Nanobody mutations against a Verrucomicrobiota ApaG domain

The target is an ApaG domain from Verrucomicrobiota: MAGVIREFDGLRVKVDDVIYMPSLDAPPDKPHPFVYFISIHNDSPQPVTIRGRKWVVREDAGEVTVVEGDGIVGQTPVIEPGGHFSYNSYHVIACGASATGAFFGETGAGDWFYTRIPEFRLDVPNWA

The starting nanobody, numbered sequentially rather than by an antibody scheme: EVQLVESGGGLVQPGGSLTLSCAASGSIFSFSTMAWYRQAPGKKRELVAGITSIGSTNYADSVKGRFTISRDNAKNSVYLQMNSLRAEDTAVYYCAVNDFAGNEFKHWGQGTLVTVSS

Every complex here is modeled, and every binding outcome is a prediction drawn from those models, not a measurement.

F31W gives weaker predicted binding than the starting design. In CDR1, Phe31 rests against target Met21 and Phe37, and its backbone hydrogen-bonds to target Asn88. Tryptophan keeps the bond and the Met21 contact but loses Phe37, suggesting that the larger ring fits this hydrophobic patch poorly. The starting sequence remains the working design.

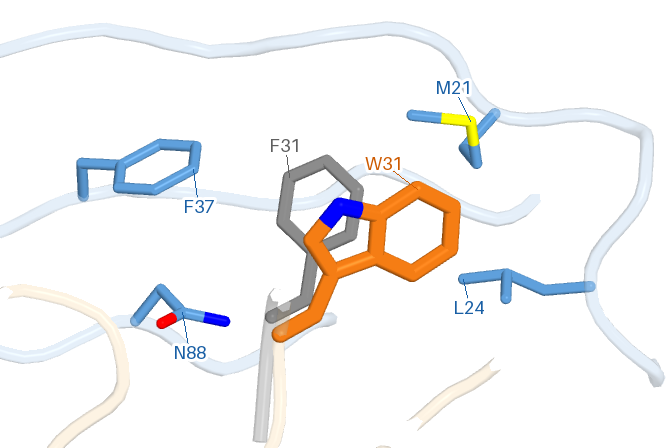
F31W, with the old side chain in gray, the new one in orange, and target Met21, Leu24, Phe37 and Asn88 in blue. Each close-up shows one of several predicted models, with close polar atoms joined by dashes; the discussion ignores those that don't recur across predictions.

G50N ranks far lower than the working design. Gly50 in CDR2 only grazes target Gln75, and the asparagine variant cannot be placed reliably on the target. There may be too little room here for an added side chain.

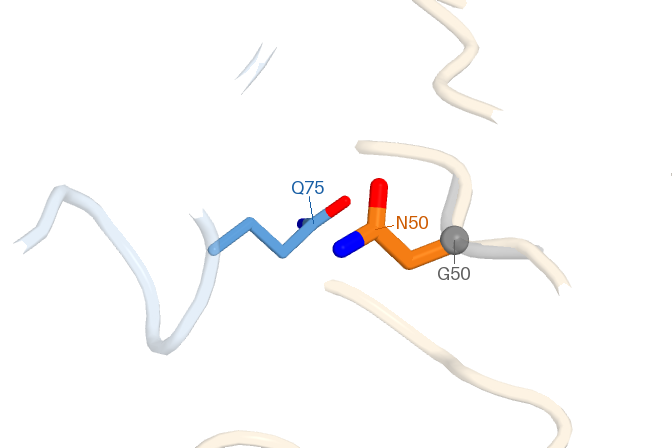
G50N laid onto the earlier design's pose, with target Gln75.

S56A is predicted to be very harmful. Ser56 in CDR2 lies against target Phe85 and Ser86 and hydrogen-bonds to the Ser86 backbone. Alanine removes only the hydroxyl, yet no dependable complex emerges, which suggests that this bond matters.

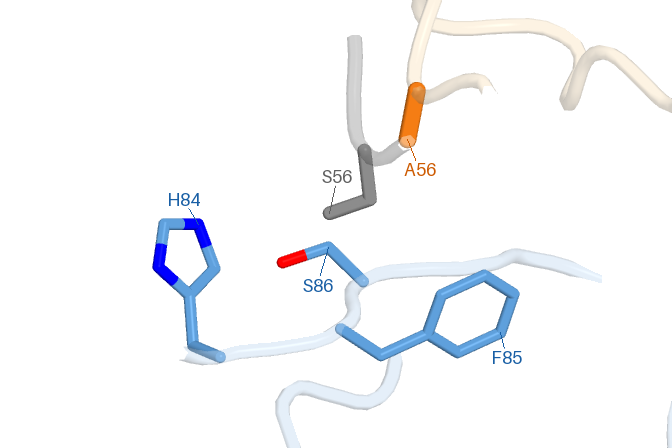
S56A beside target His84, Phe85 and Ser86.

With S53N, predicted binding is much weaker. Ser53 in CDR2 hydrogen-bonds to target Asn88. Asparagine can also form hydrogen bonds, but the variant has no clear binding position, perhaps because the longer amide cannot reproduce serine's geometry.

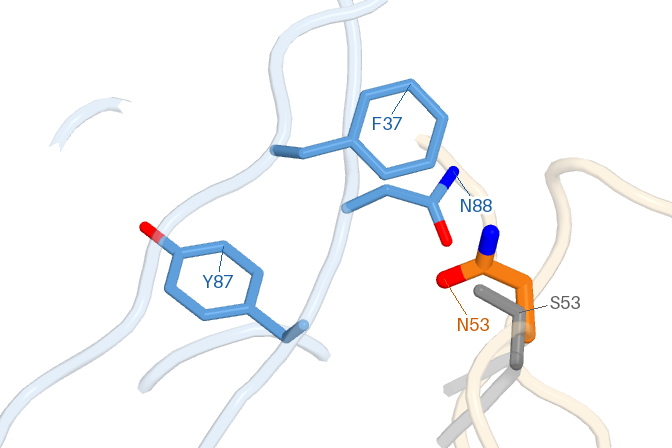
S53N with target Phe37, Tyr87 and Asn88.

S56M ranks far below the working design. Methionine offers more hydrophobic surface than the binder's serine, but no hydroxyl for the backbone of target Ser86. The modeled complex becomes uncertain, so extra bulk apparently cannot replace that polar contact.

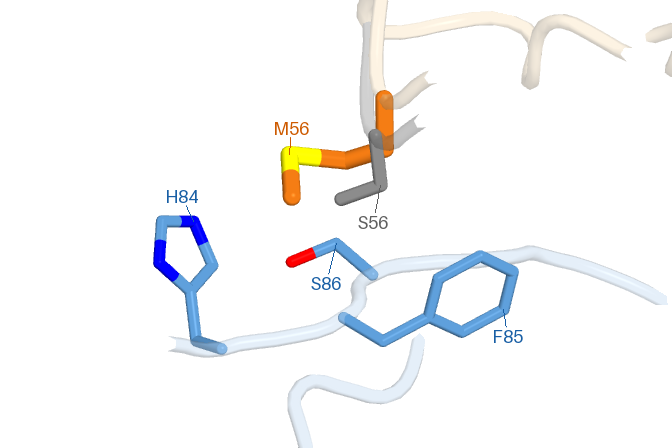
S56M near target His84, Phe85 and Ser86.

T52S greatly weakens predicted binding. Thr52 in CDR2 sits against target Phe85, Ser86 and Tyr87 and hydrogen-bonds to the Ser86 backbone. Serine retains a hydroxyl, but the variant finds no convincing placement. Threonine's methyl group may both fill space against this strand and orient the hydroxyl.

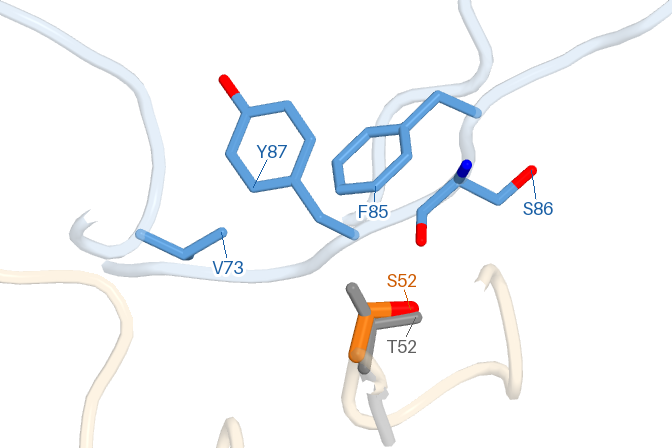
T52S laid onto the earlier design's pose, with target Val73, Phe85, Ser86 and Tyr87.

F100M is predicted to be harmless, ranking about level with the working design. Like Phe100, methionine at this CDR3 position touches target Leu24 and Tyr90. It adds a backbone hydrogen bond to target Ser89, while binder Asn103 loses its packing against target Val73. These changes may offset each other, and Phe100 stays.

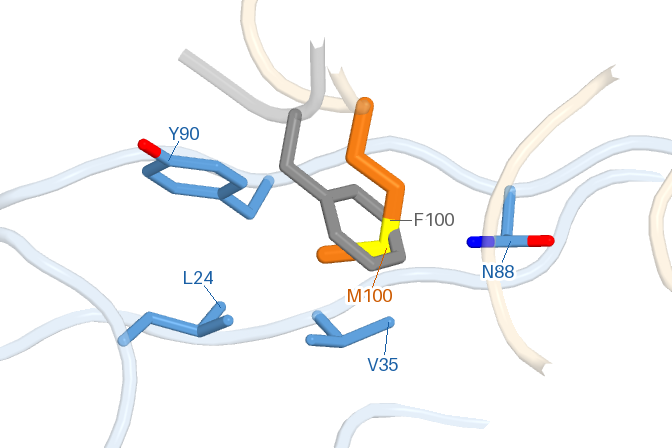
F100M among target Leu24, Val35, Asn88 and Tyr90.

For S56Y, predicted binding is far weaker. The binder's small serine fits against target Phe85 and Ser86, whereas tyrosine leaves the complex unresolved. Its hydroxyl, at the end of a large ring, is probably too distant to recreate the bond to the Ser86 backbone.

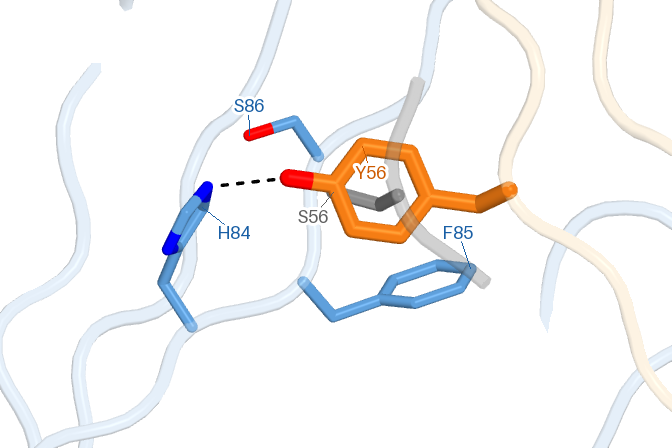
S56Y alongside target His84, Phe85 and Ser86.

I54G ranks lower. Ile54 in CDR2 covers target Ser86 and Tyr87, while glycine makes no lasting contact. Binder Asn103 also loses its hydrogen bonds to the backbone of target Asp70 and Gly74, so a hydrophobic side chain at position 54 may help seat the wider interface.

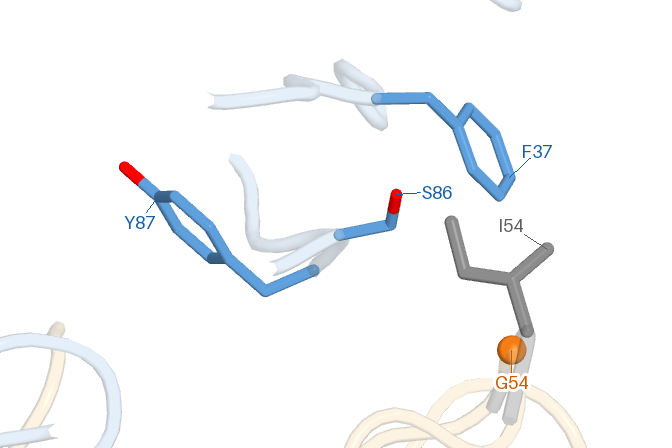
I54G with target Phe37, Ser86 and Tyr87.

N103D is predicted to be harmful. Asn103 in CDR3 contacts target Arg53, Ile72 and Val73 and hydrogen-bonds to the loop backbone at Asp70, Gly71, Val73 and Gly74. Aspartate trades all this for a salt bridge with Arg53. Its carboxylate cannot donate hydrogen bonds to backbone carbonyls, and the charge pair seems a poor substitute.

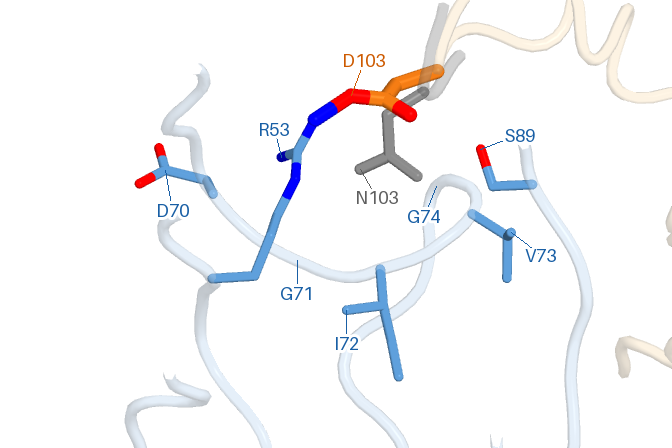
N103D with target Arg53, Ser89 and the loop from Asp70 to Gly74.

N58Y makes predicted binding much weaker. Asn58 in CDR2 rests on target Pro77. Aromatic rings often stack well on proline, but this variant yields no trustworthy arrangement, possibly because tyrosine is too large for the site.

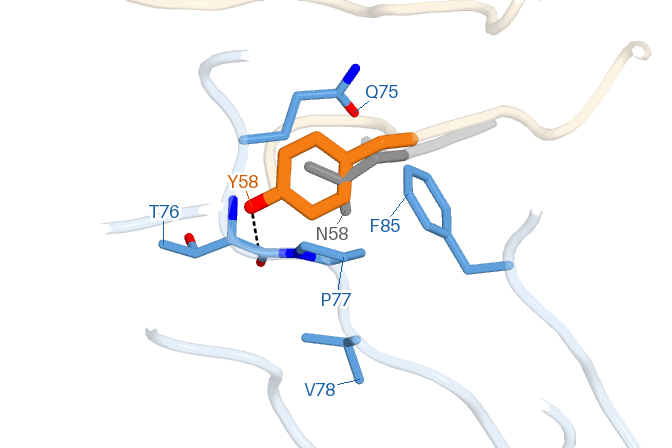
N58Y near target Gln75, Thr76, Pro77, Val78 and Phe85.

I54L ranks higher and becomes the working design. Leucine keeps the contacts with target Ser86 and Tyr87 and also reaches Phe37. Binder Ala101 gains contact with target Asn88 and Ser89, including a backbone hydrogen bond to Ser89. In exchange, binder Thr52 loses packing against target Ser86, and binder Asn103 loses target Ile72 and its bond to Asp70. Leucine branches farther from the backbone than isoleucine, which plausibly suits this aromatic patch.

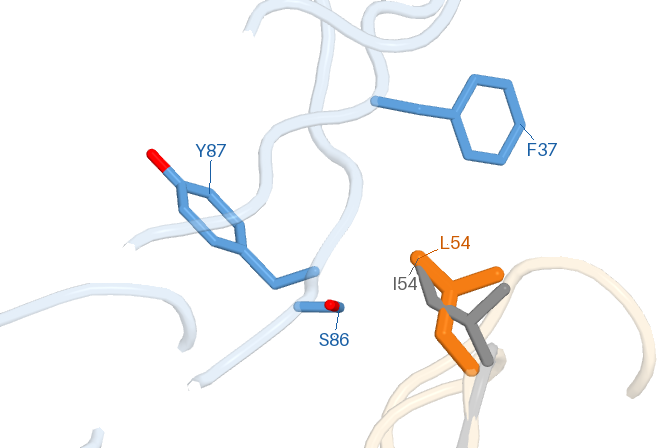
I54L beside target Phe37, Ser86 and Tyr87.

N98F ranks far below the new working design. Asn98 in CDR3 only brushes target Val73. Phenylalanine could in principle enlarge that contact, but the binder's placement becomes unreliable. The ring may crowd the interface or distort CDR3.

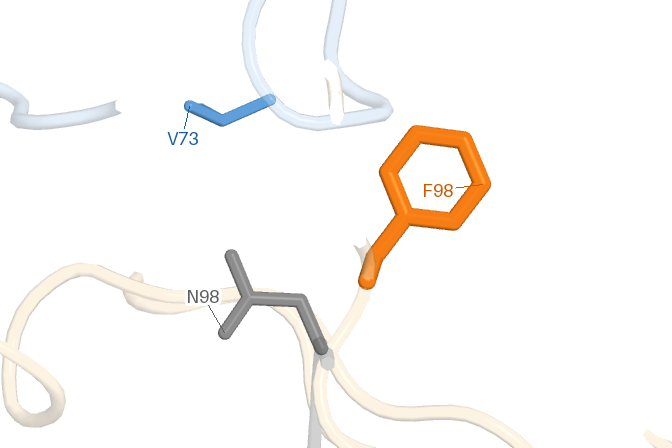
N98F with target Val73.

S56G is predicted to be strongly harmful. In the working design, Ser56 touches target Phe85 and still bonds to the backbone of target Ser86. Glycine gives no well-defined complex, so small size alone appears insufficient without the hydroxyl.

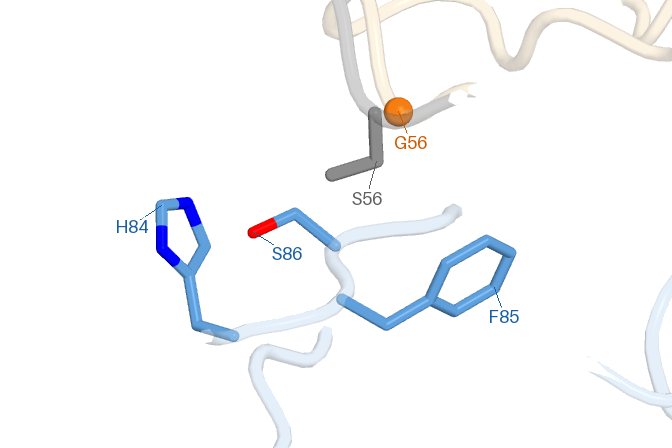
S56G next to target His84, Phe85 and Ser86.

A101M leaves predicted binding essentially unchanged. Ala101 in CDR3 contacts target Asn88 and Ser89, with a backbone hydrogen bond to Ser89. Methionine moves both packing and bonding to target Tyr90. Binder Asn98 gains target Val73, and binder Phe100 exchanges target Met21 for Tyr90. The rearrangement looks like an even trade and is not carried forward.

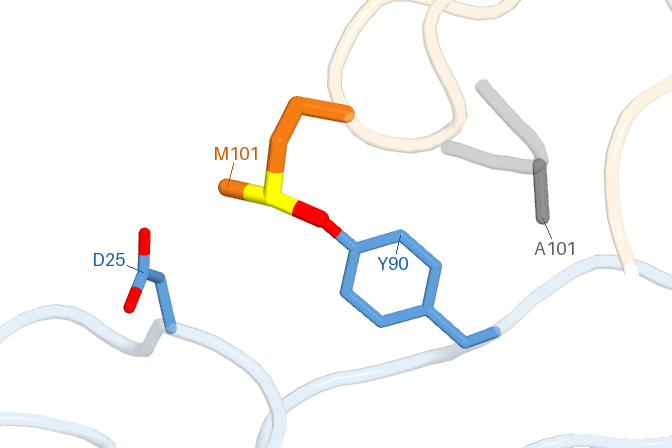
A101M with target Asp25 and Tyr90, the old binder laid onto the new pose.

With F31L, predicted binding is stronger, and the mutation joins I54L in the working design. Leucine preserves the contacts with target Met21 and Phe37 and the backbone bond to Asn88. Binder Phe100 shifts from target Met21 to Tyr90, while binder Ala101 loses its packing against target Asn88 and its bond to Ser89. A smaller hydrophobic residue may fit more easily, but the contacts do not clearly explain the gain.

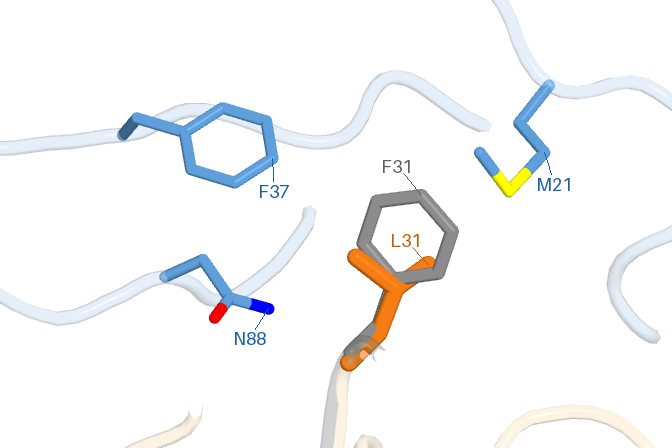
F31L with target Met21, Phe37 and Asn88.

A101Q is predicted to be helpful and is kept. In the working design, Ala101 has only a glancing contact with target Tyr90, whereas glutamine lies against it and forms a backbone hydrogen bond to it. Binder Phe100 gains packing and a backbone bond with target Ser89, and binder Phe105 reaches target Gln75. CDR3 appears better seated. Methionine also reached Tyr90 without benefit, though in a design with Phe31, so that contact alone may not account for the result.

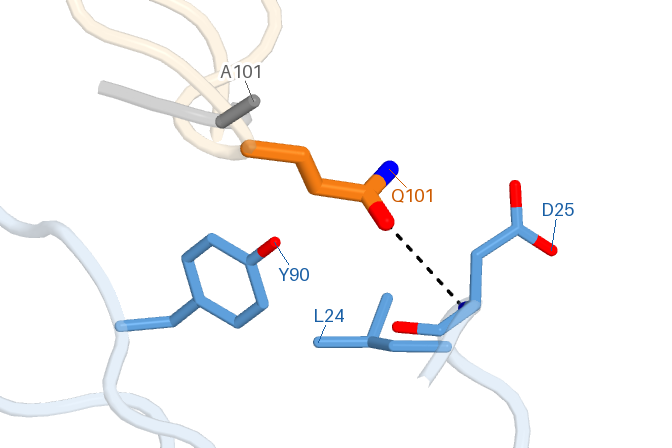
A101Q near target Leu24, Asp25 and Tyr90.

S56K ranks far lower and is dropped. Binder Ser56 contacts target Phe85 and Ser86 and bonds to the Ser86 backbone, while the lysine variant has no credible binding mode. Lysine can donate hydrogen bonds, but it is probably too long for such a close approach.

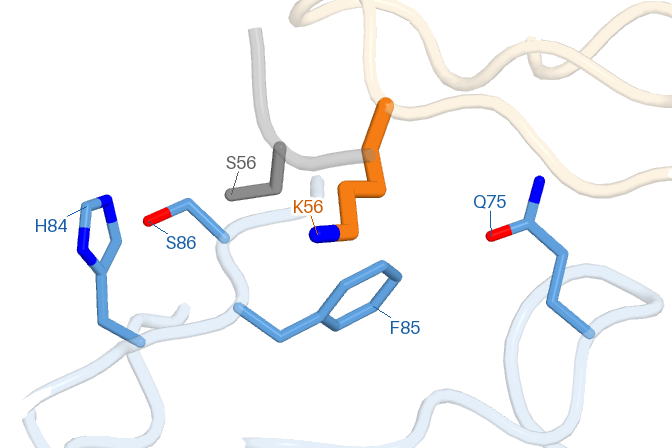
S56K with target Gln75, His84, Phe85 and Ser86.

The best design overall is F31L/I54L/A101Q, which ranks far above the start and has a confidently modeled interface: EVQLVESGGGLVQPGGSLTLSCAASGSIFSLSTMAWYRQAPGKKRELVAGITSLGSTNYADSVKGRFTISRDNAKNSVYLQMNSLRAEDTAVYYCAVNDFQGNEFKHWGQGTLVTVSS

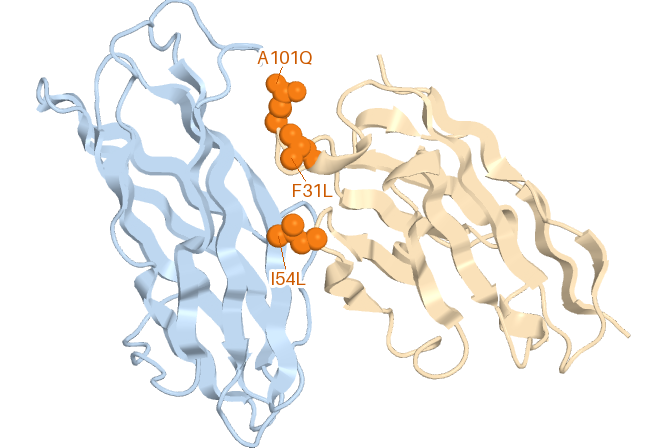
The whole final complex, with the target in pale blue, the binder in pale orange and the F31L/I54L/A101Q side chains as orange spheres.

The predictions favor a binder whose CDR2 meets the target strand from Phe85 to Asn88 with short hydroxyl side chains. Binder Thr52 and Ser56 bond to the backbone of target Ser86, and binder Ser53 bonds to target Asn88. Every replacement tried at these positions, however conservative, is predicted to be very harmful.

Around target Met21, Phe37 and Tyr87, the models prefer medium-sized hydrophobic side chains, with leucine the best tried at binder positions 31 and 54. In CDR3, they accept phenylalanine or methionine at position 100 against target Leu24 and Tyr90, and they favor Gln101 beside target Tyr90. Position 103 appears to need a hydrogen-bond donor such as asparagine for the target loop from Asp70 to Gly74. Binder Thr33, Asn98 and Phe105 add contacts along target Val73 to Gln75, and binder Asn58 meets target Pro77 and Val78.

The predictions argue against large rings at binder positions 58 and 98, tryptophan at 31, asparagine in place of Gly50, removal of the side chain at 54, and exchanging the hydrogen bonds of Asn103 for a salt bridge.